Mutating an antibody Fv against a Pseudodesulfovibrio DUF3088 protein

Target, a DUF3088 domain-containing protein from Pseudodesulfovibrio: MKDILFLLRGDFTKDTIGPFYCPDCIALEGILSYFPELREKINVVYVDYDQPRKALVDVLGEENQSCPALVLANPAQAGGLGITVKKSQFRSFLDDQKDILHYLHQIHGTSRAAS

Starting Fv, heavy and light variable domains: VH: DVQLQESGPSLVKPSQTLSLTCSVTGDAGSIVLFSWIRKFPGNRLEYMGYVLLELLTDYNPSLKSRISITRDTSKNQYYLDLNSVTTEDTATYYCANINRGYWGQGTLVTVSA VL: DIVLTQSPATLSVTPGNSVSLSCRASQSVDNDLHWYQQKSHESPRLLIKYASKLESGIPSRFSGSGSGTDFTLSINSVETEDFGMYFCQQNDEAMFTFGGGTKLEIK

Structure prediction before any mutation:
């Protein structure tokens, strides 16, 4: 069982204006680029910008469609890390980019951001 | 609203593959997570697994060597294949999107020689 | 894996009386415990989410309580349409686990 990392697909438009990328998602893309073995440890799912973001709706509910989002396969592993774990109807998840990066550092051994 | 309907054989012989179809109608494009659940004769429910989109699957470990869940987006259908069935696989099978509260009506499949 | 144990297996009640159904988890699930009803020849219906949050459209005579390992579904003043099976359910590592069920029947 693997965590699911939802990321916005890059190069999208907003009300016919663009192209844009998601700033919070780009940090996760950078970590995936530096630590490509991470793609074997977690499931990465790309979604399009426009709502409803169906995969997020089906997994986390309509109220939880932000990206990046990390759906936790084992929520107990997030305990004691000082990060905010949110709960949808049936799934626990992280929706703060810094919390997601901290979790990946602690659980999968990626590097932490320099201050 | 979304409607789910199971279809397939009601009788399967031991050692064969149980194959079921779930047809998705109504606002079918609004869901992308597709799951199967079964209820045994003693009323025990077992979550069998899901497919998300057409790519990401996750299966109950007790079934992992025998189960396949797949989707055909062009037909608004998804499928259950359960290999090498025994009489212990006799159950009512439901297709569902549990998180959205959509369930099929269930189809009884009996495994008998 | 987490095991959910429901008790009693069968509960006989006269309509108008109140009942409580128990679900015990083999390890803590915090408040990630949900309750379903299944009437004869119907699909399961969600009643309570997150131990105590009543699902939209469910009568207020249903309530849930508990956290950690011990959970209770309460039905105040049971009505005839309430008879059927009741299941607790939790999401363990994205895999749903159900309890064995409690049959609520007329006394």
């Amino acid at each position: 069982m693997k965590d699911i990392l939802f990321l916005l697909r890059g190069d999208f438009t907003k009300d016919t204006i663009g192209p844009f990328y998601c700033p919070d998602c780009i940090a996760l893309e950078g970590i995936l680029s530096y630590f490509p073995e991470l793609r074997e440890k977690i499931n990465v799912v790309y979604v399009d910008y426009d709502q409803p973001r169906k995969a997020l709706v089906d997994v986390l509910g309509e109220e939880n469609q932000s990206c990046p989002a990390l759906v936790l396969a084992n929520p107990a592993q997030a305990g004691g890390l000082g990060i905010t774990v949110k709960k949808s109807q049936f799934r626990s998840f992280l929706d703060d980019q810094k919390d997601i990066l901290h979790y990946l550092h602690q659980i999968h051994g990626t590097s932490r951001a320099a201050s | 609203d979304v409607q789910l309907q199971e279809s397939g054989p009601s009788l399967v012989k031991p050692s064969q593959t149980l194959s079921l179809t779930c047809s998705v109608t109504g606002d079918a494009g609004s869901i992308v997570l597709f799951s199967w659940i079964r209820k045994f004769p003693g009323n025990r429910l077992e979550y069998m697994g899901y497919v998300l989109l057409e790519l990401l699957t996750d299966y109950n470990p007790s079934l992992k060597s025998r189960i396949s869940i797949t989707r055909d987006t062009s037909k608004n259908q998804y499928y259950l294949d359960l290999n090498s069935v025994t009489t212990e696989d006799t159950a009512t099978y439901y297709c569902a999107n549990i998180n959205r509260g959509y369930w099929g009506q269930g189809t009884l499949v009996t495994v008998s020689a | 894996d987490i095991v959910l144990t429901q008790s009693p297996a069968t509960l006989s009640v006269t309509p108008g009386n109140s009942v409580s159904l128990s679900c015990r988890a083999s390890q803590s699930v915090d408040n990630d415990l949900h309750w379903y009803q299944q009437k004869s020849h119907e699909s399961p219906r969600l009643l309570i989410k997150y131990a105590s949050k009543l699902e939209s459209g469910i009568p207020s005579r249903f309530s849930g309580s508990g956290s950690g390992t011990d959970f209770t579904l309460s039905i105040n003043s049971v009505e005839t349409e309430d008879f059927g099976m009741y299941f607790c359910q939790q999401n363990d590592e994205a895999m749903f686990t159900f309890g064995g069920g409690t049959k609520l029947e007329i006394k």

Binder residues carry the prefix H: or L: for the heavy or light chain, and unprefixed residues belong to the target. Numbering is sequential along each chain and follows no antibody scheme. All structures and outcomes were computed, and none was confirmed by experiment.

In the starting model, the heavy chain covered a helical stretch of the target bearing Lys54, Ala55, Val57, Asp58 and Val59. The light chain met the strand and loop from Lys87 to Phe90, along with Ala73 and Asn74. Both chains reached Met1 and Phe90. The starting Fv served as the first lead.

Design 1 combined L:D30F and L:F96Y. L:Asp30 in CDR-L1 had formed a salt bridge with Lys87, and L:Phe96 in CDR-L3 had rested against Phe90. The predicted affinity trailed that of the current lead. L:Tyr96 kept the aromatic contact, but L:Phe30 only grazed Lys87. The lost charge pair was the likelier cause, although the two mutations were not separated.

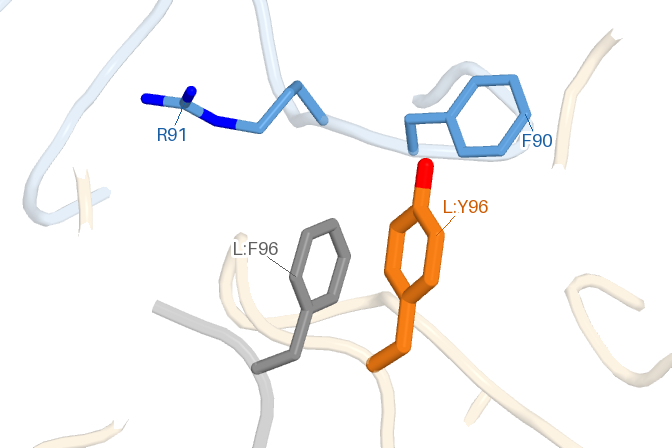
L:F96Y beside target Phe90 and Arg91, with the old side chain in gray, the new one in orange and target residues in blue. The close-ups each come from a single predicted structure, whose polar contacts are dashed; the text goes by what most predictions agree on, which may be fewer bonds.

Design 2 made the single mutation H:I31L in CDR-H1, where the isoleucine had only brushed Asp58. Binding was predicted to weaken relative to the current lead. The leucine was just as marginal a contact, and nearby H:Leu33 picked up Val59. These contacts did not explain the loss.

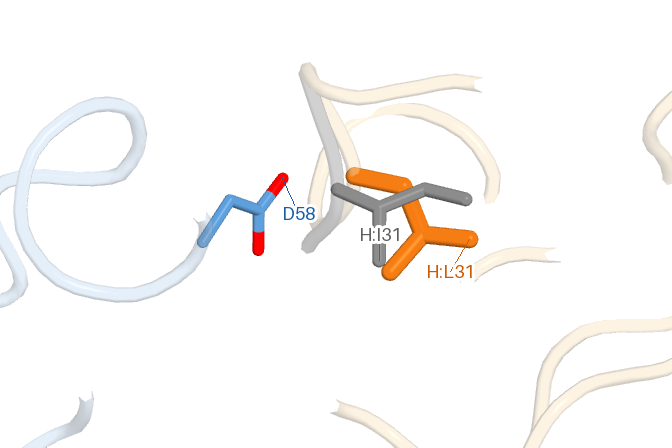
H:I31L near target Asp58.

Design 3 paired H:G29R with H:D58L. The backbone of H:Gly29 in CDR-H1 had hydrogen-bonded to Lys54, and H:Asp58 in CDR-H2 had lain against Met1. The binder carrying both underperformed the current lead in modelled binding. Neither new residue held a lasting contact, and the Fv settled differently. H:Asp27 gained a salt bridge to Lys54, while H:Val32, H:Leu52 and H:Leu56 let go of Lys54, Ala55 and Asn43, respectively. The rearrangement probably cost more packing than it returned.

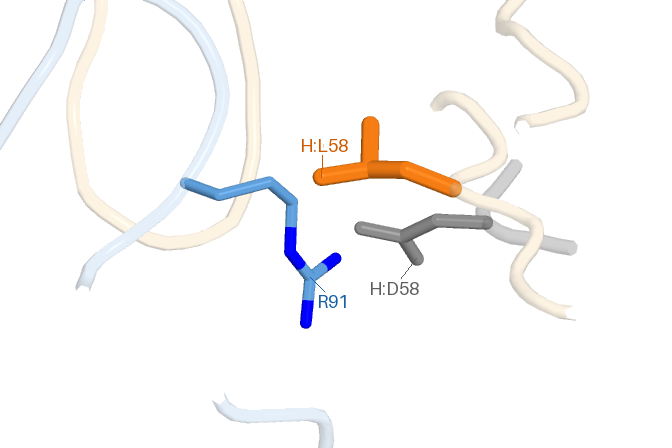
H:D58L with target Arg91, the earlier binder superimposed on the new pose.

Design 4 introduced H:I31E and H:R100E. H:Ile31 had sat at the fringe of Asp58, whereas H:Arg100 in CDR-H3 had formed a salt bridge with that aspartate and leaned on Val57. Under these mutations, predicted binding was far worse. The Fv could not be placed reliably, so no new contacts could be read. Removing a positive partner and bringing two carboxylates toward Asp58 plausibly turned attraction into repulsion.

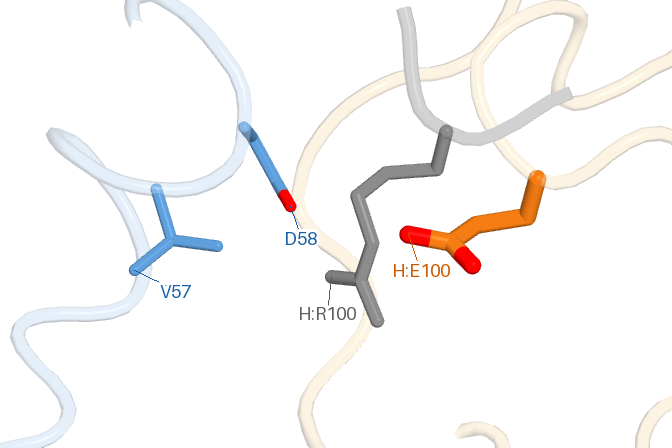
H:R100E with target Val57 and Asp58.

Design 5 carried H:L52Q and L:A94N. H:Leu52 in CDR-H2 had covered Ala55 and Val59, and L:Ala94 in CDR-L3 had touched Met1. This variant lost a great deal of predicted affinity, and its placement was too uncertain to interpret. Both mutations put polar amides where nonpolar surfaces had met, a likely penalty that could not be assigned to either one.

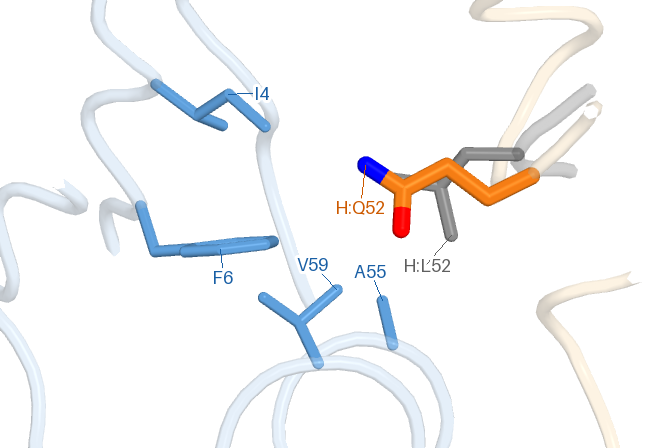
H:L52Q with target Ile4, Phe6, Ala55 and Val59, the variant superimposed on the earlier design's pose.

Design 6 joined H:G29R to L:F96Q. H:Gly29 had bonded to Lys54 through its backbone, and L:Phe96 had contacted Phe90. The pair amounted to a downgrade in computed binding. H:Arg29 preserved the backbone bond here, but L:Gln96 made no persistent contact, and L:Asn91 lost its hydrogen bond to the Phe90 backbone. This suggested that the aromatic ring at L:96 helped hold CDR-L3 against Phe90, though a cost from the arginine was not excluded.

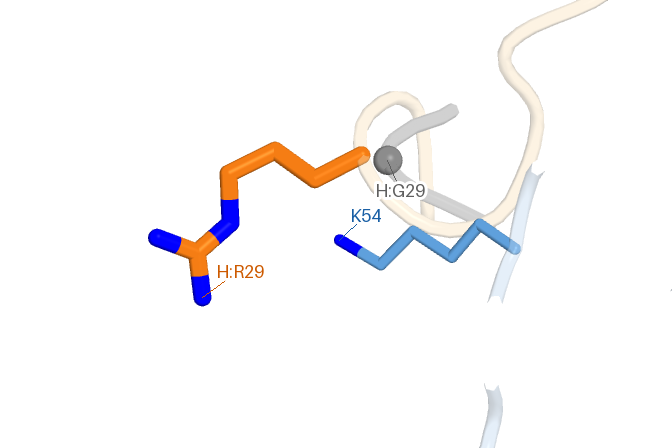
H:G29R beside target Lys54.

Design 7 made H:S30G and H:N99I. H:Ser30 in CDR-H1 had skimmed Lys54 and Asp58. H:Asn99 in CDR-H3 had hydrogen-bonded to the backbone of Asp58 and Val59 while touching Phe90. The expected affinity fell below that of the current lead. H:Gly30 had no regular partner, and H:Ile99 lay against Asp58 and Gln89. The Fv moved, gaining heavy-chain contacts with Phe90 and shedding others with Lys54 and Ala55. An isoleucine side chain cannot hydrogen-bond, which may have loosened the hold on the helix.

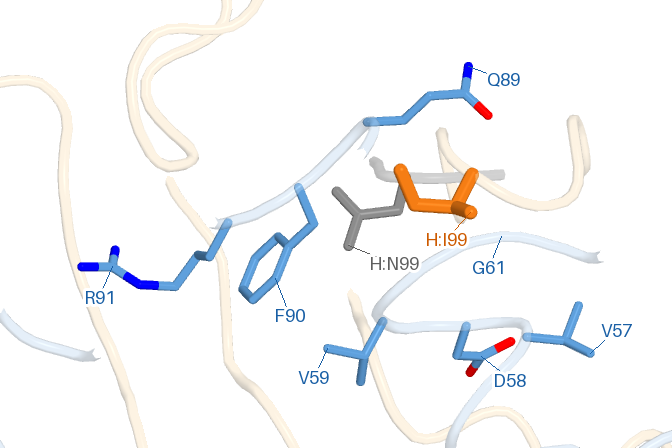
H:N99I among target Val57, Asp58, Val59, Gly61, Gln89, Phe90 and Arg91.

Design 8 made only L:N91S in CDR-L3, where the asparagine had touched Phe90 and hydrogen-bonded to its backbone. Binding was predicted to improve relative to the current lead. Serine kept both interactions with a shorter side chain. Elsewhere, H:Tyr47 reached Met1, H:Leu53 reached Ala55, and H:Asp58 bonded to the Lys2 backbone. The smaller residue may have let the whole Fv seat more closely. This design became the current lead, and L:N91S was carried forward.

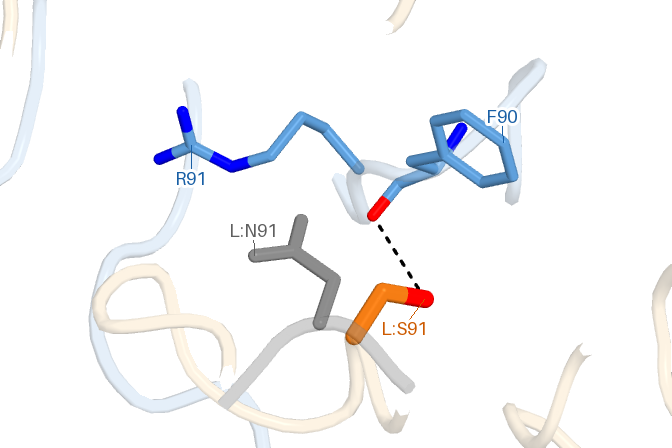
L:N91S beside target Phe90 and Arg91.

Design 9 combined L:D32N and L:S91L. In the current lead, L:Asp32 of CDR-L1 had formed a salt bridge with Lys87, and L:Ser91 had touched Phe90 and bonded to its backbone. The resulting binder was predicted to underperform the current lead. L:Asn32 made only glancing contact with Lys87, Ser88 and Gln89. L:Leu91 still touched Phe90, but the hydrogen bonds to that backbone from L:91 and L:Tyr50 were gone. Either the missing charge or the bulkier, nonpolar leucine could have been responsible.

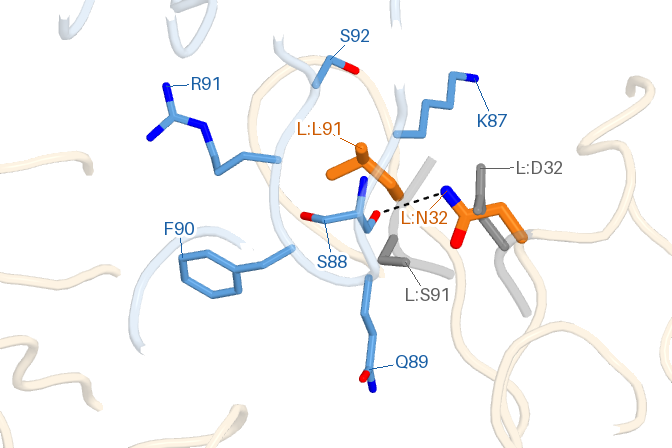
L:S91L and L:D32N with target Lys87 through Ser92, the earlier binder superimposed on the new pose.

Design 10 paired H:L53G with H:N99H. H:Leu53 in CDR-H2 had rested on Ala55, and H:Asn99 had bonded to the Asp58 backbone and touched Phe90. Under these mutations, modelled binding was about the same, and neither was kept. Histidine retained both interactions and added Val59, while glycine gave up Ala55. H:Tyr50 gained Met1 and L:Glu93 gained Asn74, but H:Ile98 left Phe90. The gains and losses may have roughly cancelled.

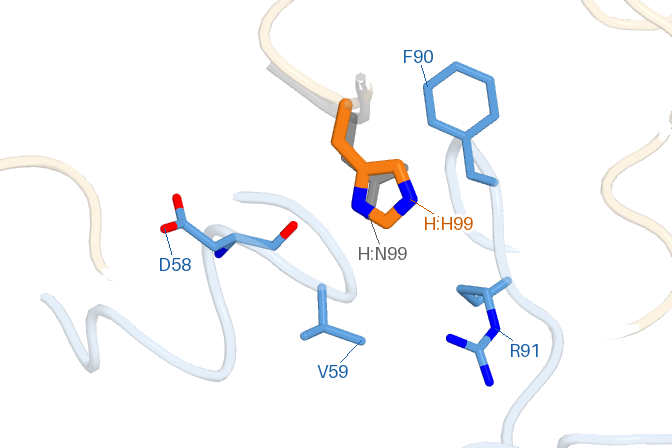
H:N99H with target Asp58, Val59, Phe90 and Arg91.

Design 11 introduced L:H34Y and L:A94D. L:His34 in CDR-L1 had contacted Phe90. L:Ala94 had nestled against Met1 and Ala73, sharing a main-chain hydrogen bond with the latter. This variant lost much of its predicted affinity. L:Tyr34 engaged Gln89 and its backbone, and L:Asp94 found no stable partner. The Fv shifted, gaining contacts with Val59, Arg91 and Ile4 but losing the heavy-chain contacts that had arrived with L:N91S. A charge in a snug nonpolar spot, a larger ring beside Phe90, or both probably displaced it.

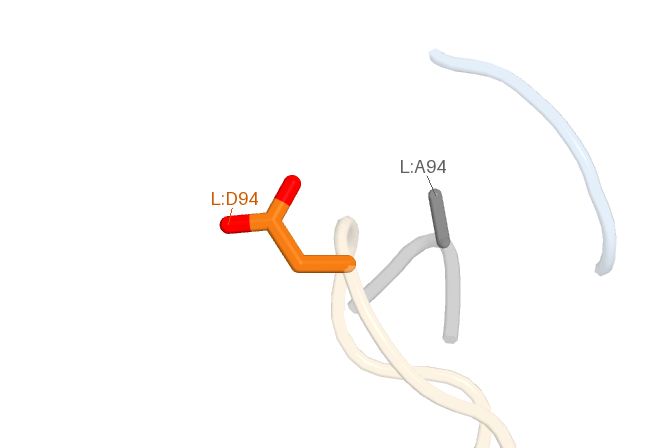
L:A94D, the earlier binder superimposed on the new pose, with no target residue near enough to draw.

Design 12 made the single mutation H:I98S in CDR-H3, where the isoleucine had pressed against Phe90. It was a downgrade in predicted binding. Serine scarcely reached the ring. With no second mutation involved, this pointed to the value of nonpolar bulk at H:98.

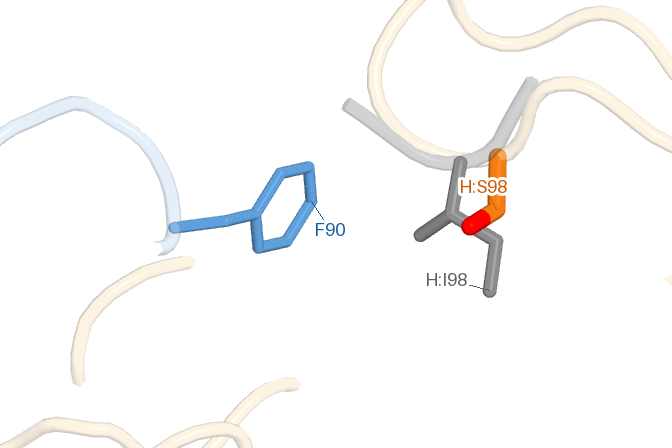
H:I98S beside target Phe90.

Design 13 carried H:S30D and L:E93I. H:Ser30 had lightly touched Asp58, as L:Glu93 in CDR-L3 had Ala73 and Asn74. The computed affinity trailed that of the current lead. L:Ile93 settled against Asn74 and H:Asp30 stayed peripheral. Hydrogen bonds disappeared from H:Asn97 to Asp58, and from L:Tyr50 and L:Ser91 to the backbones of Ser88 and Phe90. Those losses may have outweighed the added packing, and a new carboxylate near Asp58 may also have hurt.

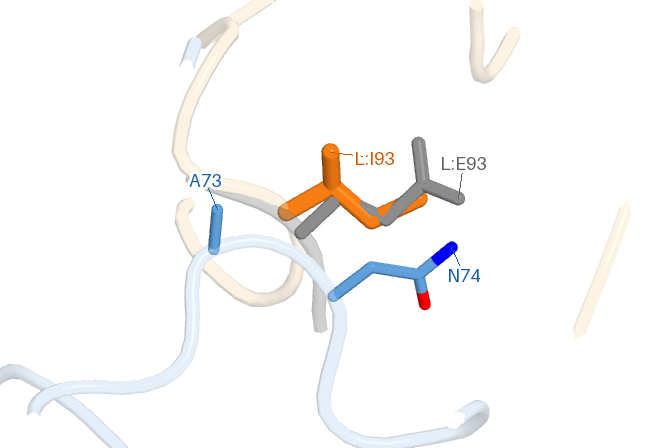
L:E93I beside target Ala73 and Asn74.

Design 14 made L:D92Y and L:M95L, both in CDR-L3. L:Asp92 had hardly reached Ala73 and Pro75, and L:Met95 had lain against Met1. The prediction was for improved binding relative to the current lead. L:Tyr92 spread over Pro75 and Ala76 and hydrogen-bonded to the Ala76 backbone, while L:Leu95 kept Met1. H:Tyr50 gained Met1, L:Lys49 gained Phe90, and H:Asn99 moved its hydrogen bond from the backbone of Asp58 to that of Gln89. L:Tyr50 lost contacts with Ser88 and Gln89. Aromatic rings sit well against proline, so the tyrosine seemed a plausible contributor, but its effect was not isolated. Both mutations were carried forward.

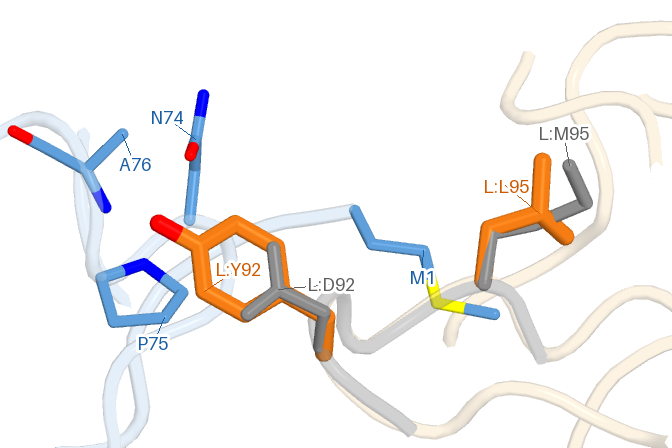
L:D92Y and L:M95L with target Met1, Asn74, Pro75 and Ala76.

Design 15 combined H:L33M and L:E93T. H:Leu33 in CDR-H1 had touched Asp58 and bonded to it through its own backbone, and L:Glu93 had contacted Asn74. The binder carrying them roughly matched the current lead in predicted binding and was not kept. H:Met33 preserved the backbone bond and turned to Val59, while L:Thr93 only skirted Ala73 and Asn74. H:Gly29 lost Lys54, and H:Leu52 lost Ala55 and Val59. The contacts did not make clear why these losses cost so little.

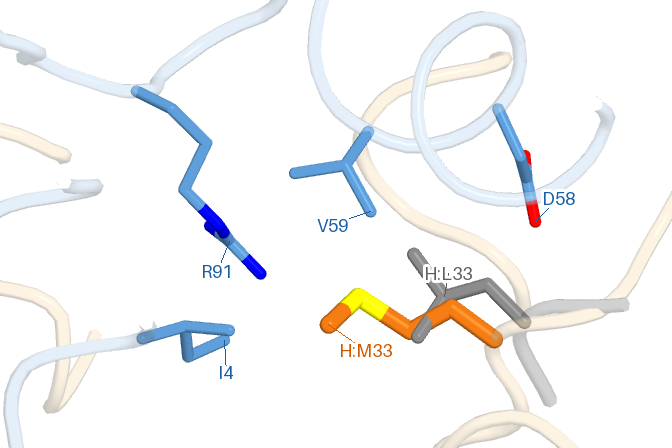
H:L33M with target Ile4, Asp58, Val59 and Arg91.

The best overall was design 14, which carried L:N91S, L:D92Y and L:M95L. It was predicted to bind far better than the starting Fv, and its interface was modelled with confidence.

Final Fv: VH: DVQLQESGPSLVKPSQTLSLTCSVTGDAGSIVLFSWIRKFPGNRLEYMGYVLLELLTDYNPSLKSRISITRDTSKNQYYLDLNSVTTEDTATYYCANINRGYWGQGTLVTVSA VL: DIVLTQSPATLSVTPGNSVSLSCRASQSVDNDLHWYQQKSHESPRLLIKYASKLESGIPSRFSGSGSGTDFTLSINSVETEDFGMYFCQQSYEALFTFGGGTKLEIK

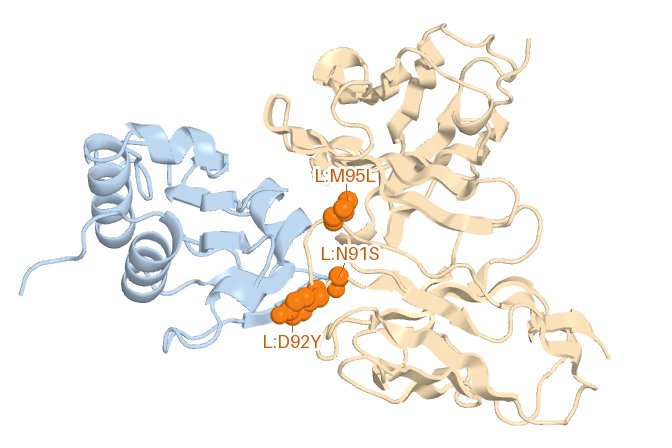
The whole final complex, with the target in pale blue, the binder in pale orange and the side chains that differ from the start as orange spheres.

Taken together, the predictions favored a binder that enclosed target Phe90 and complemented the charges on either side of it. Around the ring, that meant nonpolar bulk at H:98, an aromatic residue at L:96 and a small polar one at L:91, with L:His34 alongside. The charge partners were H:Arg100 for target Asp58, and L:Asp30 and L:Asp32 for target Lys87. The best model also had H:Leu52 on the nonpolar face of the helix, a hydrogen-bonding side chain at H:99, tyrosine at L:92 over Pro75 and Ala76, and a small L:Ala94 and nonpolar L:Leu95 against Met1.

The predictions disfavored designs that added acidic residues near target Asp58, removed the salt bridges to Lys87, or put polar side chains at H:52, H:98 or L:94, or glutamine at L:96. Among these preferences, only serine over asparagine at L:91 and isoleucine over serine at H:98 rested on single mutations. The others were inferred from paired changes and were less certain.